The target was heme oxygenase from Qipengyuania.

Target sequence: MRQRLRAATATLHDRLDDAMGKMPVGNDTAFARFLTIQYASRKFLDGALAVQKPAKIGIPPSQIDLLVRDLATLGSEPPQIDGYASLVSPAAALGAAWVLSGSSLGNRAMLAQRRKVGLDHADTFLSDPRMPAYFRTLVPLLADDFDTHEQNQMIDGAVMAFTVFLETLSDTELKEAA

Starting minibinder sequence: MTPEEELEEALEEGEEIESSDFTPEEKEAAEKAMKLYIELFDKNPGGVPPELNNFNLFFYDPEKALELVEKFAK

All structures and outcomes here were computed rather than measured, with each effect judged from a prediction of the interface.

## Round 1: Phe58 and Tyr60

With leucine in place of Phe58 and glutamate in place of Tyr60, the binder was predicted to bind far worse than the starting design, which remained the incumbent. The variant could not be placed reliably on the target. Binder Tyr60 had reached from a loop to lie against target Arg6, Thr9, Ala10, His13 and Trp98, hydrogen bonding to Thr9 and the Arg6 backbone. Binder Phe58 had no stable target contact but may have supported the loop, so either mutation could have been responsible.

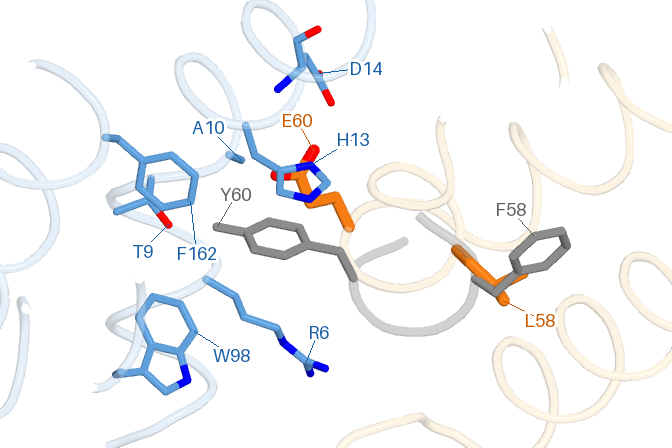
Glutamate in place of Tyr60 and leucine in place of Phe58, overlaid on the earlier pose near target Arg6, Thr9, His13 and Trp98, with old side chains gray, new ones orange and target residues blue. These views use one predicted model apiece and draw its polar contacts as dashes; the text goes by what most predictions agree on, which may be fewer bonds.

## Round 2: Glu6 and Asn53

The variant with arginine in place of Glu6 and valine in place of Asn53 was modelled as binding far less strongly than the incumbent. No dependable pose emerged. Glu6, on the binder's first helix, had formed a salt bridge with target Arg108, while loop residue Asn53 had hydrogen bonded to the backbone of target Met23. Charge repulsion from arginine and the lack of a polar group on valine were both plausible causes.

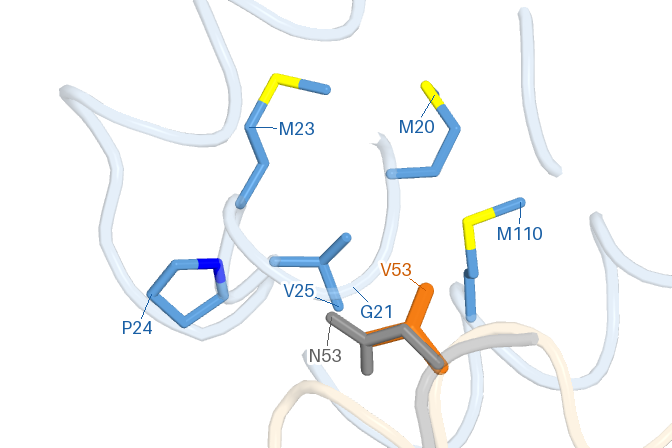
Valine in place of Asn53, overlaid on the earlier pose near target Met23, Pro24 and Val25.

## Round 3: Ile17 and Phe22

Introduced into the incumbent, phenylalanine in place of Ile17 and leucine in place of Phe22 produced a large loss in predicted binding. The binder's position became uncertain. Its Ile17 had nestled against target Phe135, Arg136 and Val139, whereas its Phe22 had only grazed target Arg6. An aromatic ring may have been too bulky at position 17, although that change was not tested alone.

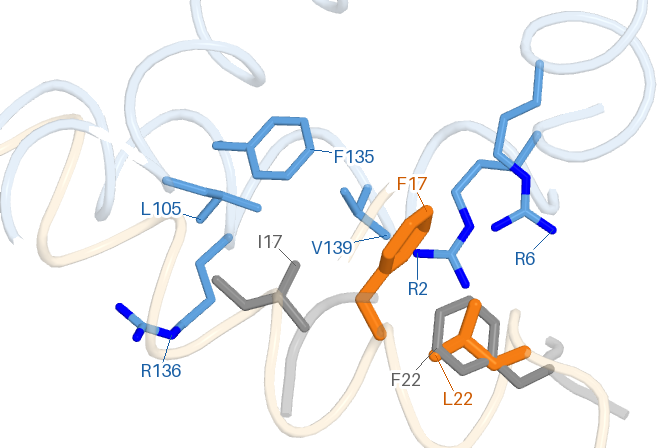
Phenylalanine in place of Ile17 and leucine in place of Phe22, overlaid on the earlier pose near target Arg6, Phe135, Arg136 and Val139.

## Round 4: Phe41 and Pro50

With leucine in place of Phe41 and glutamate in place of Pro50, the binder was expected to bind far worse. It found no convincing pose. Phe41, on its second helix, had covered target Ala112, Gln113 and Lys116, and Pro50 in its loop had rested on target Pro24. The pair removed a broad aromatic surface and a backbone restraint, either of which might have mattered.

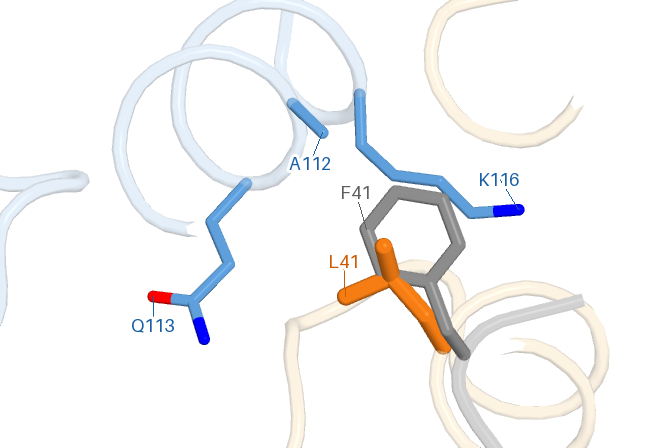
Leucine in place of Phe41, with target Ala112, Gln113 and Lys116.

## Round 5: Ala10, Glu18 and Pro45

A variant carrying glutamate in place of Ala10 and phenylalanine in place of both Glu18 and Pro45 was predicted to bind far less strongly than the incumbent. Binder Glu10 gained a hydrogen bond to the target's Gly106 backbone, but nearby binder Glu6 lost its contacts with target Arg108 and Ala112. Binder Phe18 lay against target Arg2, Leu105 and Phe135 without the former salt bridge to Arg2, and position 45 stayed peripheral. The larger side chains may have unseated the first helix.

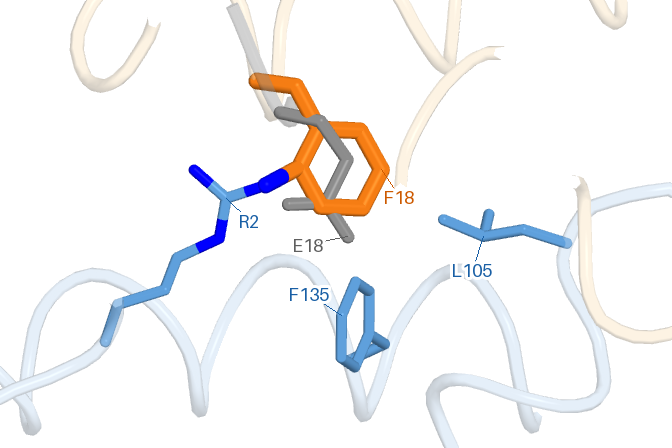
Phenylalanine in place of Glu18, with target Arg2, Leu105 and Phe135.

## Round 6: Glu18 and Leu57

Alanine in place of Glu18 and lysine in place of Leu57 produced a gain in predicted binding, and this variant became the incumbent. In the binder's loop, Leu57 had leaned on target His13, whereas Lys57 formed salt bridges with target Asp14 and Asp17. Binder Ala18 kept the backbone hydrogen bond to target Arg2 but gave up the salt bridge and packing, while binder Phe22 and Glu26 engaged target Arg6. Matching the acidic patch was a plausible benefit, though the smaller residue at 18 could also have helped.

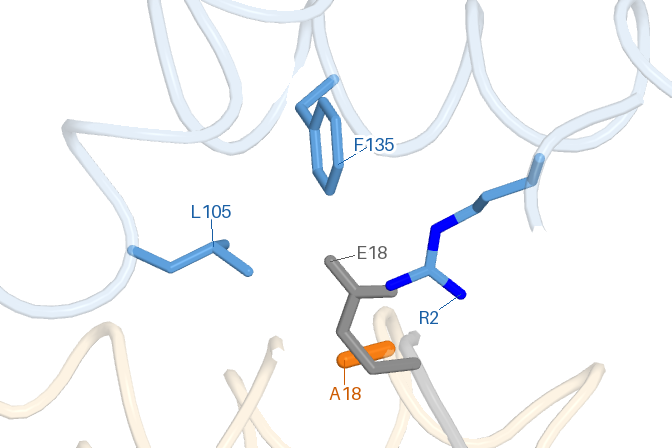
Alanine in place of Glu18, with target Arg2, Leu105 and Phe135.

## Round 7: Glu9, Gly46 and Lys57

With tyrosine in place of Glu9 and proline in place of both Gly46 and Lys57, the binder was predicted to bind worse than the incumbent. Salt bridges to target Arg108 disappeared from binder positions 9 and 13, as did those from position 57 to target Asp14 and Asp17. The binder's backbone at 46 and 48 also stopped hydrogen bonding to target Gln113. Proline restricts the backbone and lacks an amide hydrogen, so it may have distorted this loop.

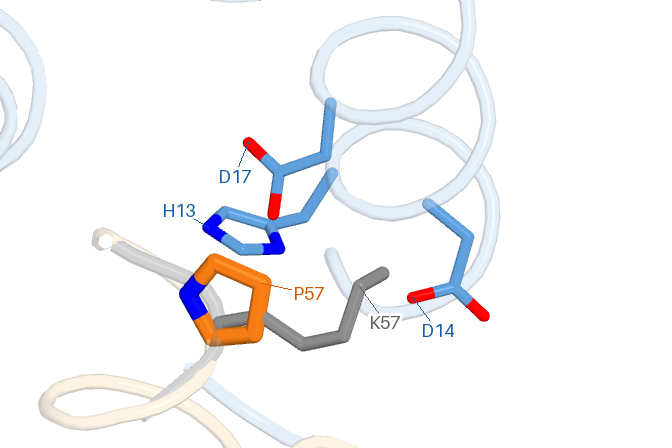
Proline in place of Lys57, with target His13, Asp14 and Asp17.

## Round 8: Lys57 and Tyr60

The variant with phenylalanine in place of Lys57 and aspartate in place of Tyr60 was modelled as binding about as strongly as the incumbent, and was not kept. Binder Phe57 touched target Asp17 without salt bridges. Binder Asp60 lost the tyrosine's contacts with target Thr9, Trp98 and Phe162 but paired with target Arg2, perhaps in compensation. Neither original side chain was therefore indispensable in this combination.

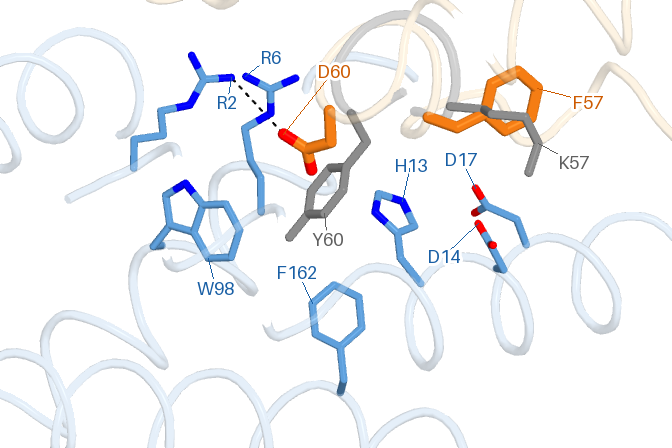
Aspartate in place of Tyr60 and phenylalanine in place of Lys57, with target Arg2, His13, Asp14, Asp17 and Trp98.

## Round 9: Pro45 and Asn56

Introduced into the incumbent, isoleucine in place of Pro45 and leucine in place of Asn56 produced essentially no change in predicted binding, so the incumbent stayed. Binder Leu56 still lay against target Ser103 but lost the asparagine's hydrogen bonds to the target backbone at Ser103 and Gly106, suggesting that they added little net benefit. Loop position 45 again only brushed target Lys116.

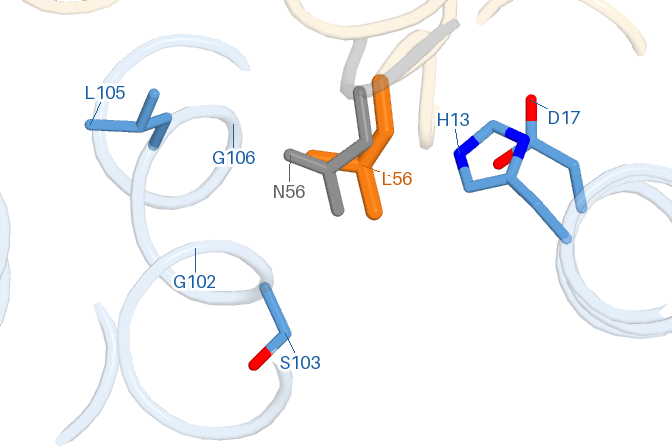
Leucine in place of Asn56, with target Ser103, Leu105 and Gly106.

## Round 10: Ala18, Glu26 and Phe41

With histidine in place of Ala18, leucine in place of Glu26 and tyrosine in place of Phe41, the binder was expected to bind far worse. Its His18 reached target Leu105 and Phe135, and its Tyr41 hydrogen bonded to the target's Ala112 backbone but no longer covered Gln113. Binder position 26 lost its salt bridge to target Arg6, and binder Glu6 lost its bridge to target Arg108. As in round 5, added bulk may have won local contacts at the expense of overall fit.

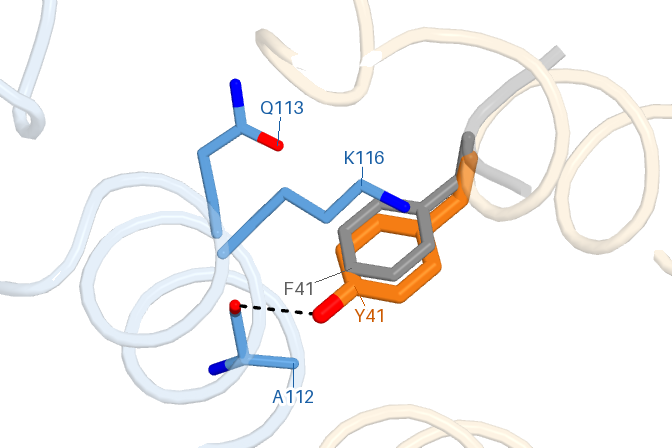
Tyrosine in place of Phe41, with target Ala112, Gln113 and Lys116.

## Round 11: Glu51 and Asn56

A variant with aspartate in place of Glu51 and valine in place of Asn56 was predicted to bind about as strongly as the incumbent, which was retained. Binder position 51 went from a marginal contact with target Gly21 to no stable one. Binder Val56 merely skimmed target His13 and Gly106, again suggesting that the asparagine's hydrogen bonds were expendable.

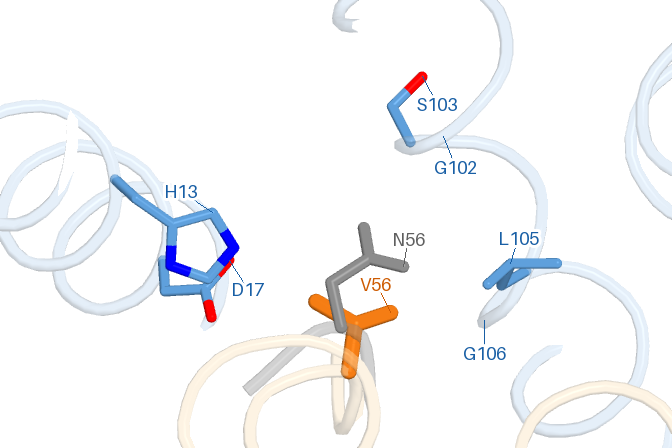
Valine in place of Asn56, with target His13, Ser103 and Gly106.

## Round 12: Ile17, Ser20 and Tyr60

Alanine in place of Ile17, threonine in place of Ser20 and lysine in place of Tyr60 together produced a loss in computed binding. Binder Ala17 still touched target Phe135 but no longer Arg136, while binder Thr20 hydrogen bonded to target Arg2. Binder Lys60 paired with target Asp14 and abandoned target Arg6, Thr9, Trp98 and Phe162. Binder Phe22 and Glu26 also let go of that arginine. The new polar contacts apparently did not repay these losses.

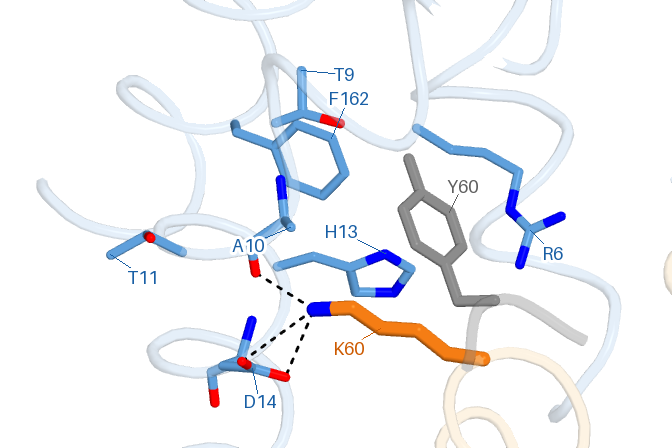
Lysine in place of Tyr60, with target Arg6, Thr9, His13, Asp14 and Phe162.

## Round 13: Glu26 and Asn53

With glutamine in place of Glu26 and methionine in place of Asn53, the binder was predicted to bind better and became the incumbent. Its Asn53 had made only glancing contacts in the previous incumbent, whereas Met53 settled against target Pro24 and Gln113. Next door, binder Asn54 gained contact with target Met20. Gln26, on the binder's second helix, gave up the salt bridge to target Arg6. The longer reach at 53 seemed the likelier source of the gain, though the mutations were not separated.

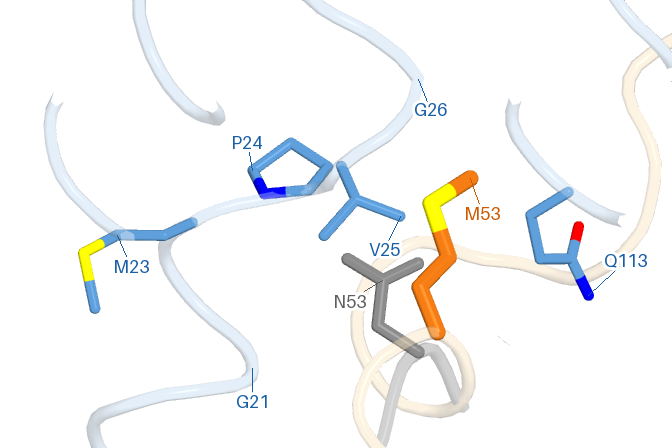
Methionine in place of Asn53, with target Pro24, Val25 and Gln113.

## Round 14: Glu6 and Phe22

The variant with glutamine in place of Glu6 and valine in place of Phe22 was modelled as binding about as strongly as the incumbent, and was not carried forward. Binder position 6 lost salt bridges with target Arg108 and Arg115. Target Arg6 lost both the packing of binder Phe22 and its salt bridge with binder Asp21. These charge pairs may have contributed little, as is common where water competes for them.

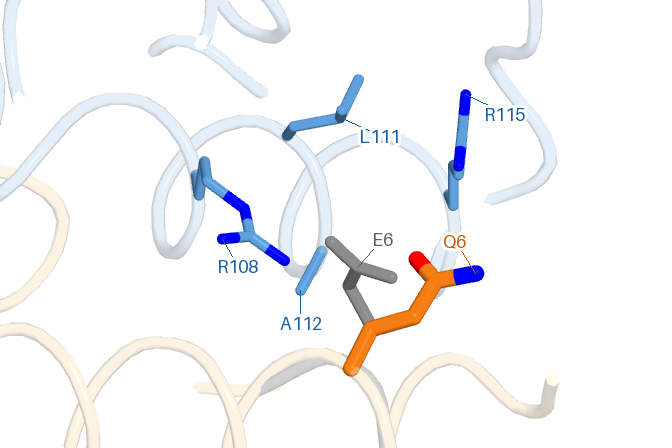
Glutamine in place of Glu6, with target Arg108, Ala112 and Arg115.

## Round 15: Ala10 and Ser20

Introduced into the incumbent, isoleucine in place of Ala10 and glycine in place of Ser20 produced a large loss in predicted binding. Binder Ile10 still met target Arg108, but binder Glu9 lost its salt bridge to that residue and binder Glu6 came away from target Ala112. This echoed round 5 and suggested limited room at position 10. Glycine also removed a hydrogen bond to target Arg2 and may have loosened the binder's loop.

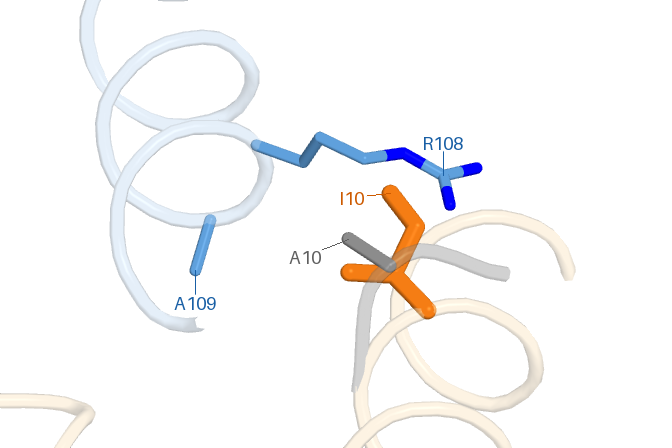
Isoleucine in place of Ala10, with target Arg108 and Ala109.

## Round 16: Glu6, Glu15 and Met53

With isoleucine in place of Glu6, lysine in place of Glu15 and glutamine in place of Met53, the binder was expected to bind better, and it became the incumbent. Its Gln53 preserved the packing against target Pro24 and Gln113 and added hydrogen bonds to the target backbone at Val25 and Gly26. Glutamine offers a reach like methionine's with a polar tip, which plausibly explained the gain. Binder Ile6 kept contact with target Ala112 without the former salt bridges, and binder Lys15 had no stable target contact, but neither could be ruled out as a contributor.

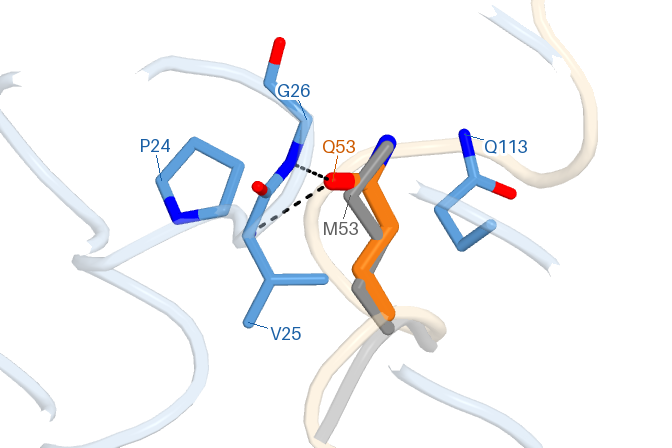
Glutamine in place of Met53, with target Pro24, Val25, Gly26 and Gln113.

## Round 17: Asp21 and Phe41

A variant with glutamate in place of Asp21 and isoleucine in place of Phe41 was predicted to bind far less strongly than the incumbent. The binder's longer Glu21 kept the salt bridge with target Arg2 but lost the one with Arg6, along with a backbone hydrogen bond to target Gln3. Binder Ile41 no longer covered target Gln113. Charge and hydrophobic character were both preserved, which suggested that shape mattered at one or both sites.

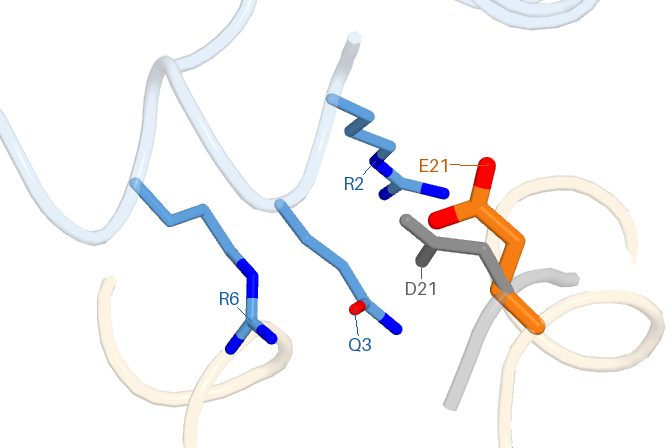
Glutamate in place of Asp21, with target Arg2, Gln3 and Arg6.

## Round 18: Asn44 and Gly47

Leucine in place of both Asn44 and Gly47 produced a loss in modelled binding. Binder Leu44 retained the backbone hydrogen bond to target Lys116, and binder Leu47 gained packing against target Gln113 and Val117. However, the backbone of binder Gly46 switched from target Gln113 to Lys116, and binder Glu4 lost its salt bridge to that lysine. The loop may have depended on turn conformations that glycine and asparagine adopt more readily than leucine.

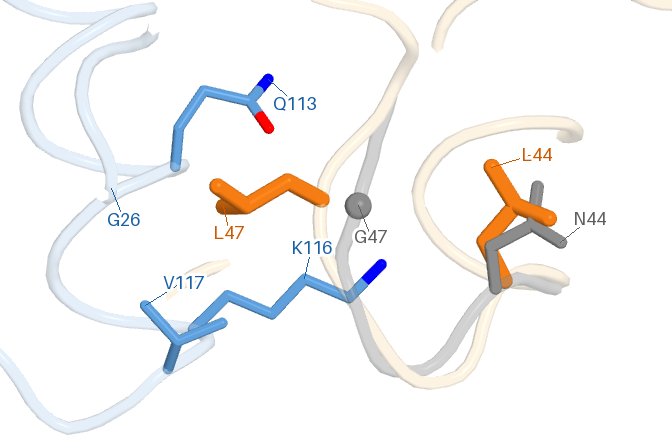
Leucine in place of both Gly47 and Asn44, with target Gln113, Lys116 and Val117.

## The final design and the target's preferences

The incumbent from round 16 was the best design overall, with far better predicted binding than the start. It carried isoleucine in place of Glu6, lysine in place of Glu15, alanine in place of Glu18, glutamine in place of both Glu26 and Asn53, and lysine in place of Leu57.

Final sequence: MTPEEILEEALEEGKEIASSDFTPEQKEAAEKAMKLYIELFDKNPGGVPPELQNFNKFFYDPEKALELVEKFAK

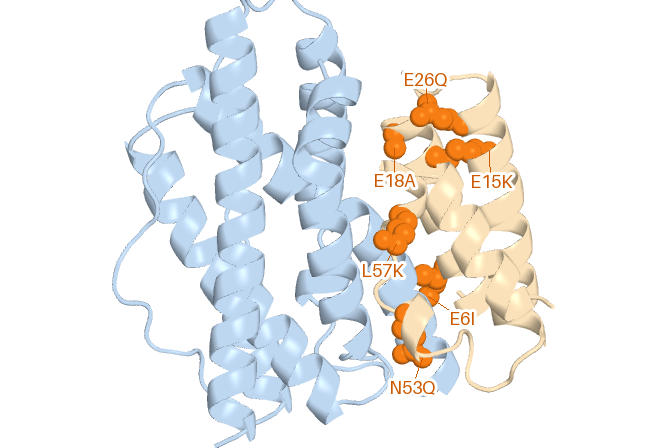
The final complex, with the target pale blue, the binder pale orange and side chains that differ from the start as orange spheres.

Every round combined mutations, so preferences at single positions remained inferences. On the binder's first helix, the predictions favored small residues at 10 and 18, facing target Arg108 and Arg2 respectively, and isoleucine at 17 against target Phe135 and Arg136. They also favored a short acid at 21 between target Arg2 and Arg6, and phenylalanine at 41 across target Ala112, Gln113 and Lys116.

In the binder's long loop, they favored glutamine at 53, packing against target Pro24 and bonding to the adjacent backbone, and lysine at 57 beside target Asp14 and Asp17. Tyrosine at 60 covered target Arg6, His13, Trp98 and Phe162, although aspartate there with phenylalanine at 57 did about as well. Binder position 56 tolerated aliphatic residues, and positions 6 and 26 did not need a charge.

The predictions argued against enlarging binder positions 10 or 18, replacing Ile17, Asp21 or Phe41, or exchanging the glycines at 46 and 47 for rigid or bulky residues, even where the change offered a new local contact.